# Substitutions in a minibinder against a Sphingobacterium sigma-24 subunit

The target was an ECF-subfamily sigma-24 subunit of RNA polymerase from Sphingobacterium, or possibly one domain of it. Sigma factors direct bacterial RNA polymerase to promoters.

Target sequence: MDDRQLLVLFSDVKEGNRQAFSFLYEHTWRRVYDLALAKTRDEAEAKDILQEIYIRLWDKREQLIIQTNLEAYLYRMTKHEIIRRMETSLSVAKKTDIYRLAIDQLSHSLDSSLEAKELRLKWQDEIAKLPEKQRDIYKLHYEQDYSIREIAQEMGVAEQTVKNQLVTANRKIRMVMEASLLFYVLTLYN

The site centred on the target's largely hydrophobic C-terminal helix and tail, with contributions from the middle of the chain. The binder, 88 residues long, presented three helices and a trailing loop.

Starting binder sequence: SEEERELAALRERFKELKDEAMELYGRGELTPNLIRQYLRQALSVIKEILEVKNGGKPVSMSQVLKSILSVPRGSSVDELEVKDDDDD

The predicted pose of the binder on its target:
């Protein structure tokens, strides 16, 4: 648990010593996991991040130069992996937000059903309930087609802040819309 | 006919999903994760029903949602029709 002892272990790991790697893992994994869990709030994802970090440490062991503190290096790797997963998750959420697309297209048609219009209004009401900054970011991105970079520049914030706000907003809105849609579907009978 | 047998089986699956979801709802046990799971399953069953009605041709999830939202609440599943995606 001494930083110097961990660096000595890593020197053995670089030579391919699997027992040294297991010992290094046993003495460092919990703090990596706790960071991942605190940021993702998902035990399964935190376990996946944990595995990815140590696989990468082993795979890159010969190329890595760790001069100061192994635990600090592991924390930096963990933070970067969390950010990468947030970027990937946002991209997937945007591509698969079929509820927003379908409701938006139907509610603007002259022939749209009362039900499509009601769901559109509910969707707009949930957007209006978002905290002001989060709502502004959501509208710029999804209603005005601003990129994350453009929003960050417009609002004077980091791009990661914009991404985090979009992830949170999408989750809130999607949960409510999924519930509303399920109960509407359940009114159908055979 | 074969088509009628397929539709009957799909309607029975839809009824089972509906009964399960409503039972969980009545007990206060319908969590957000379960809502998502039942919605996906119900939409999948409706997708299969529409594909049978569409001569076996694929139906996109966007078309499924449009079909559902084009009928009043409480309509029969039999009233659902395949809706075109714009110019598709």

All structures and binding effects were computed rather than measured. Each mutant was made from the incumbent, the best design so far, and compared with it.

## L65->P/L80->A

In the binder, L65 of helix 3 rested against target I98 and A102, while loop residue L80 grazed target L188. L65->P/L80->A was expected to lower affinity sharply and was discarded. No reliable binding mode emerged. Proline probably disrupted the helix, although neither substitution was tested alone.

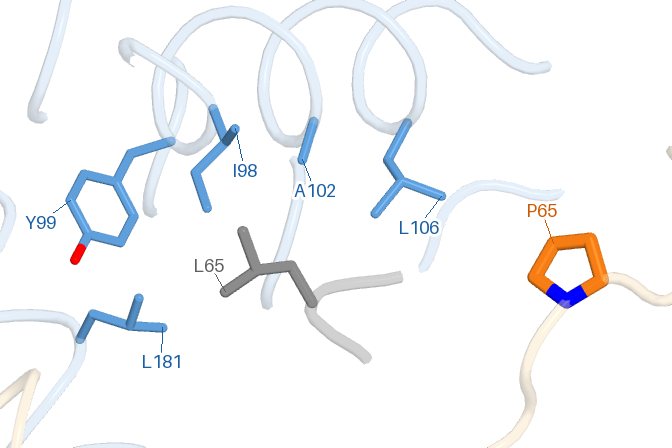
L65->P overlaid on the incumbent's pose, with the old side chain gray, the new one orange and target residues, including I98 and A102, blue. Only one of the repeated predictions is pictured each time, with dashes for its possible hydrogen bonds; a bond that most other predictions lack is treated as absent in the text.

## I68->V

Binder I68, in helix 3, contacted target Y184, V185 and L188, and its backbone hydrogen-bonded to Y184. When I68->V was introduced, predicted binding improved, giving a new incumbent. Valine kept all but the V185 contact, and binder R40 gained contact with target L90. The smaller side chain may have let the helix settle more comfortably.

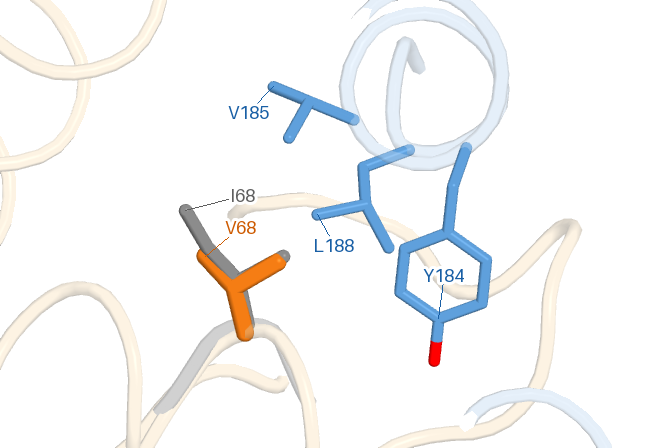
I68->V in the mutant's pose, with target Y184, V185 and L188.

## A42->L

Binder A42, in helix 2, only brushed target V185 and L186. With A42->L installed, the design was predicted to be a superior binder and became the incumbent. Leucine lay against V185, probably filling hydrophobic space that alanine left empty. Binder K18 gained a hydrogen bond to the target's L188 backbone, although binder M22, Q37 and Y38 lost contacts.

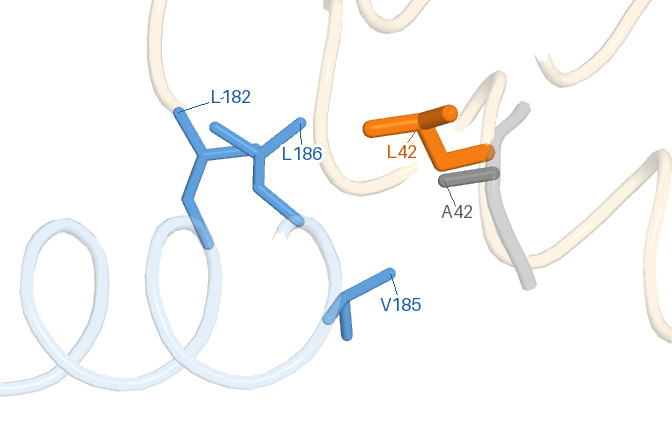
A42->L with target L182, V185 and L186.

## A21->M/L65->F

Binder A21, in helix 1, lightly touched target L186, and binder L65 now leaned on target L101. A21->M/L65->F was expected to reduce affinity greatly and was dropped. The mutant could not be placed with confidence. Either larger side chain might have crowded the interface.

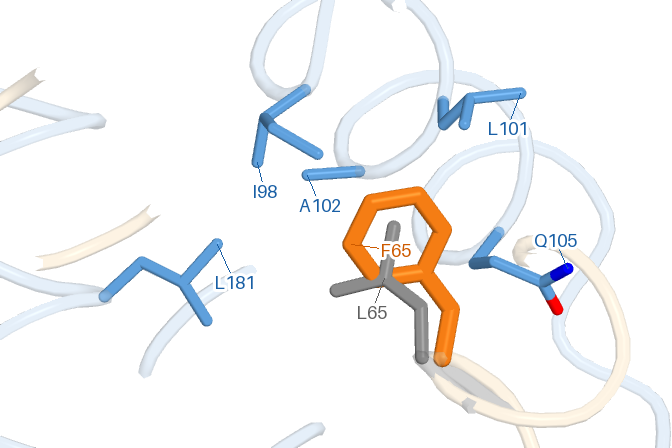
L65->F overlaid on the incumbent's pose, near target I98, L101 and A102.

## R27->Q

Binder R27, in helix 1, made no lasting contact with the target. When R27->Q was introduced, modelled binding was essentially unchanged, and the incumbent stayed. Glutamine also lacked a steady partner, suggesting that the charge here mattered little.

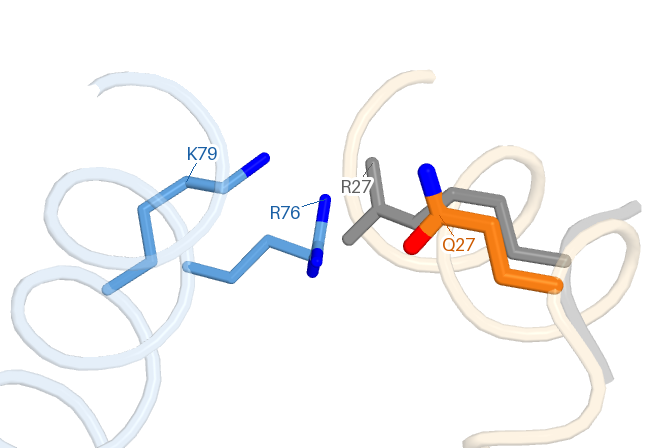
R27->Q with target R76 and K79.

## K18->F

Binder K18, in helix 1, lay against target L186 and hydrogen-bonded to the backbone of L186 and L188. With K18->F installed, the design was predicted to be a far inferior binder and was set aside. No dependable complex emerged. A rigid aromatic ring probably fitted poorly where slender, flexible lysine had reached the end of the target helix.

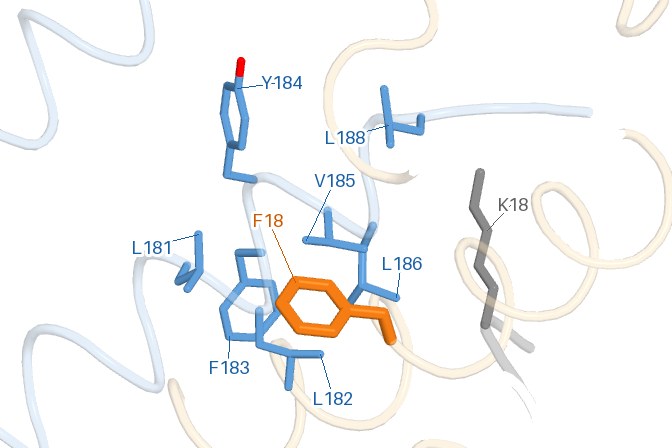
K18->F overlaid on the incumbent's pose, near target V185, L186 and L188.

## R40->D

Binder R40, in helix 2, contacted target I98 and hydrogen-bonded to the target's T96 backbone. R40->D was expected to lower affinity and was not kept. Aspartate formed a salt bridge with target K95 and a hydrogen bond with Y99, but the binder shifted. Its L39 and L43 left target I98, and its M61 left target L101. The polar gains apparently did not repay the hydrophobic losses.

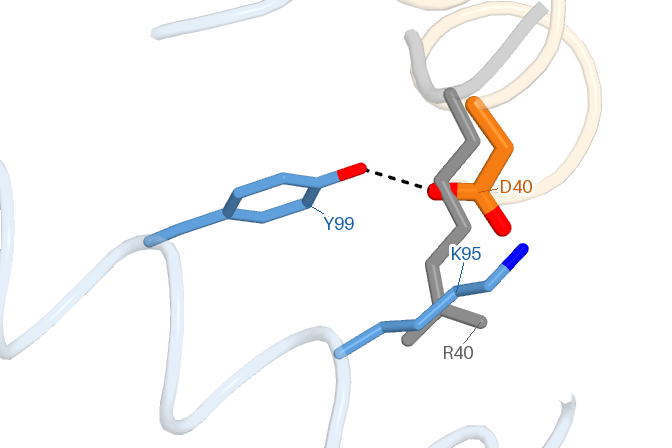
R40->D in the mutant's pose, with target K95 and Y99.

## E6->R/S62->L

Binder E6, in helix 1, had no steady partner, while S62, in helix 3, grazed target L101 and Q105. When E6->R/S62->L was introduced, computed binding improved, and both substitutions were carried forward. R6 remained unengaged and L62 still only grazed the same residues, although the backbone of binder G74 gained a hydrogen bond to target T187. The local contacts did not explain the gain, and neither substitution could be credited alone.

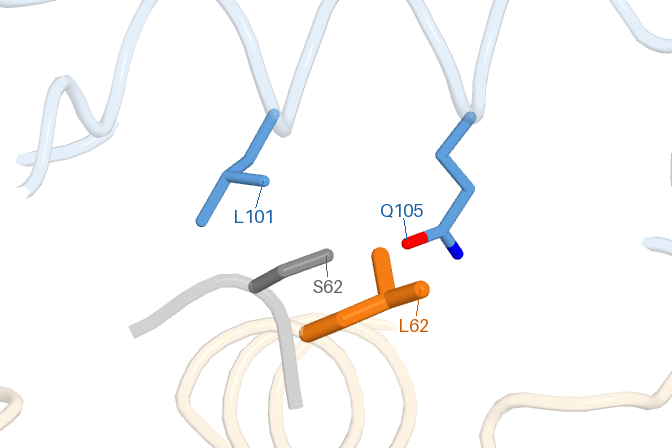
S62->L with target L101 and Q105.

## R36->K

Binder R36, in helix 2, lay against target E178 and formed a salt bridge with it, near the like-charged target R174. With R36->K installed, the design was predicted to be a much poorer binder, so arginine stayed. Lysine still touched E178, but the salt bridge vanished, as did contacts with target I98 and T96. Arginine's longer reach and broad guanidinium group probably mattered beyond its charge.

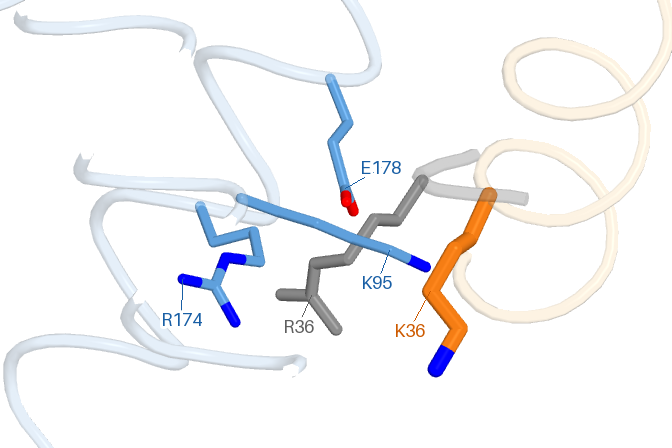
R36->K with target K95, R174 and E178.

## L69->V

Binder L69, in helix 3, contacted target L119 and Y184, and its backbone hydrogen-bonded to target S113. L69->V was expected to weaken affinity and was rejected. Valine retained only the L119 contact, perhaps because it was too short to span both hydrophobic partners.

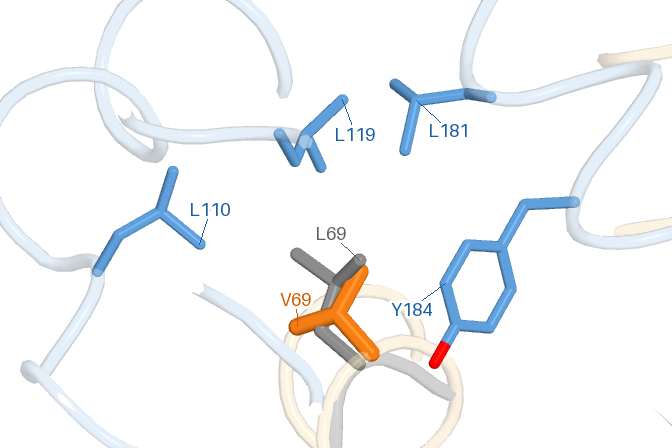
L69->V in the mutant's pose, near target L119 and Y184.

## F14->N/A21->R

In binder helix 1, F14 covered target V185 and L188, and A21 now sat against target L186. When F14->N/A21->R was introduced, predicted binding was greatly weakened, and the incumbent stood. No trustworthy arrangement was found. Both substitutions put polar groups against hydrophobic surface, so either could have been responsible.

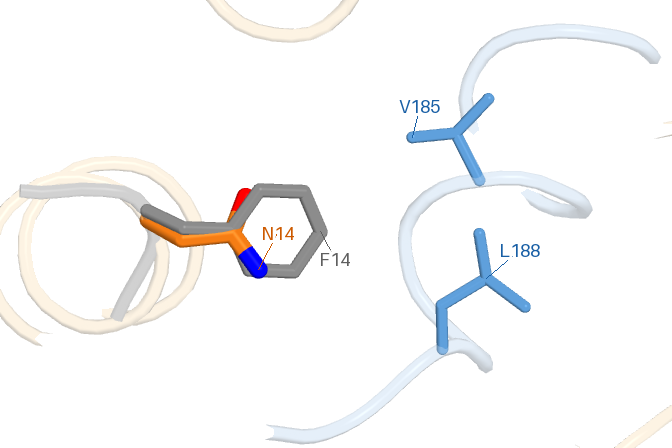
F14->N overlaid on the incumbent's pose, with target V185 and L188.

## Q37->F

Binder Q37, in helix 2, had no persistent target contact. With Q37->F installed, the design was modelled as an inferior binder and was discarded. Phenylalanine found no partner either, yet the binder moved: helix 2 lost its hold on target I98 while binder L62 and L65 gained contacts. Nothing at position 37 clearly explained the movement.

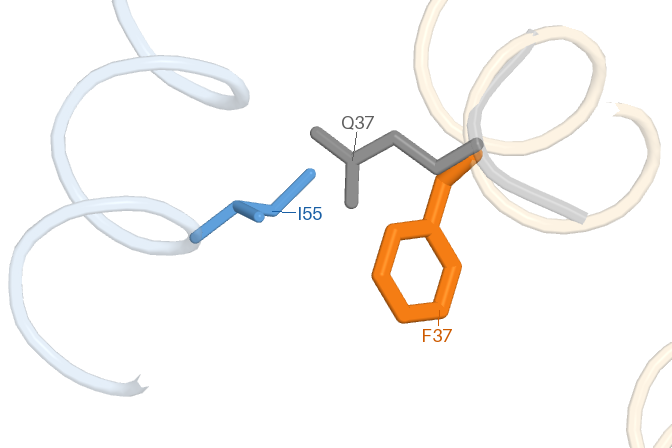
Q37->F in the mutant's pose, with target I55.

## K15->E

Binder K15, in helix 1, just reached target N190. K15->E was expected to leave affinity about the same and was not adopted. Glutamate hydrogen-bonded to N190, but a bond to the target's last residue, probably exposed to water, may have been worth little.

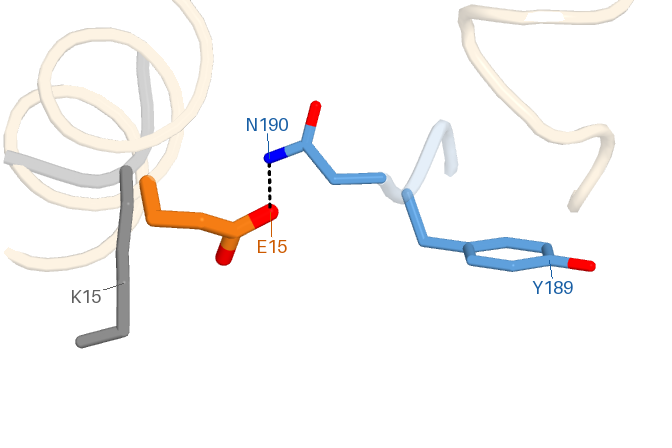
K15->E with target Y189 and N190.

## F14->S

The ring of binder F14 lay across target V185 and L188. When F14->S was introduced, computed binding weakened, so phenylalanine stayed. Serine merely brushed target N190, and binder K18 lost its hydrogen bond to target L186. As the earlier asparagine mutant had hinted, this position seemed to need hydrophobic bulk.

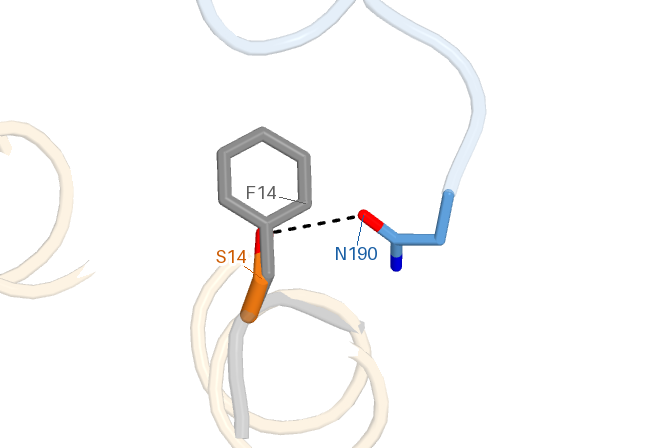
F14->S in the mutant's pose, with target N190.

## P72->L

Binder P72, in the trailing loop, skimmed target E115, Y184 and L188. With P72->L installed, the design was predicted to be a far weaker binder and was dropped. Leucine skimmed only Y184, and the binder shifted, losing contacts with target I98 and T96. Proline's rigidity may have held the loop in shape for its backbone hydrogen bonds.

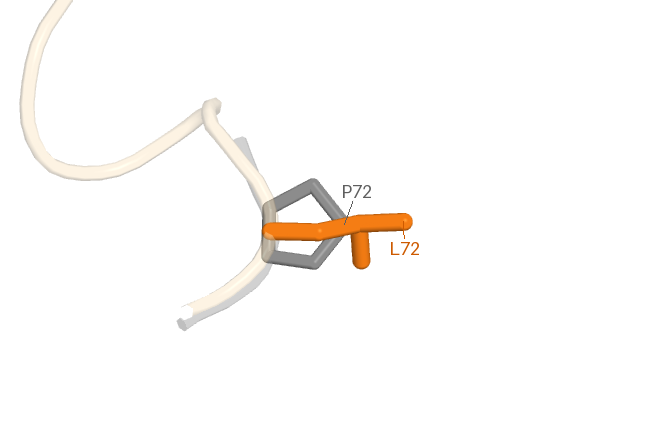
P72->L in the mutant's pose, with no target residue near enough to draw.

## K18->W

Binder K18 still touched target L186 and hydrogen-bonded to the L186 and L188 backbone. K18->W was expected to lower affinity severely and was rejected. Tryptophan preserved those interactions, but in a shifted pose that separated binder F14 from target L188, and binder L39 and L43 from target I98. Together with K18->F, this suggested that aromatic bulk fitted poorly here even when hydrogen bonding survived.

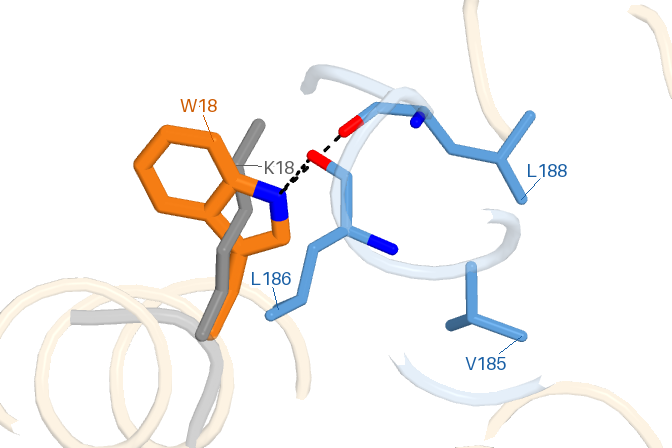
K18->W in the mutant's pose, with target V185, L186 and L188.

## The final design and the target's preferences

The best design carried E6->R/A42->L/S62->L/I68->V. It was predicted to bind far better than the starting binder, with a confidently modelled interface.

Final binder sequence: SEEERRLAALRERFKELKDEAMELYGRGELTPNLIRQYLRQLLSVIKEILEVKNGGKPVSMLQVLKSVLSVPRGSSVDELEVKDDDDD

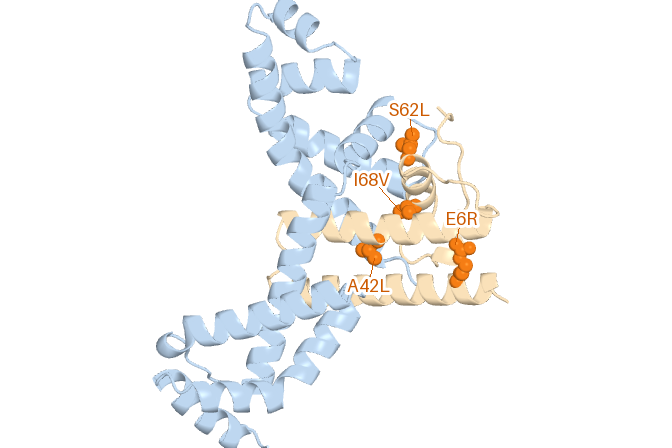
The final complex, with the target pale blue, the binder pale orange and the substituted side chains as orange spheres.

The predictions favored hydrophobic cover for the target's C-terminal helix and tail: a large side chain at binder position 14, leucine at 42 and 69, and the smaller valine at 68. Binder L39, L43, M61 and L65 covered a second patch around target I98 and L101. Every weaker mutant that could be placed lost the L39 and L43 contacts with I98, though whether as cause or symptom was unclear.

Among polar binder residues, the predictions favored lysine at 18 for the target's backbone, arginine at 36 for target E178, and arginine over aspartate at 40. They also favored proline at 72, within a loop whose backbone bonded to target E115, Y184, T187 and Y189. Binder positions 15 and 27 tolerated the charge changes tried.

The predictions argued against aromatic residues at binder positions 18 and 37, a small polar residue at 14, and shorter substitutes at 36 and 69. Proline or phenylalanine at 65 and large residues at 21 were also suspect, although these appeared only in double mutants.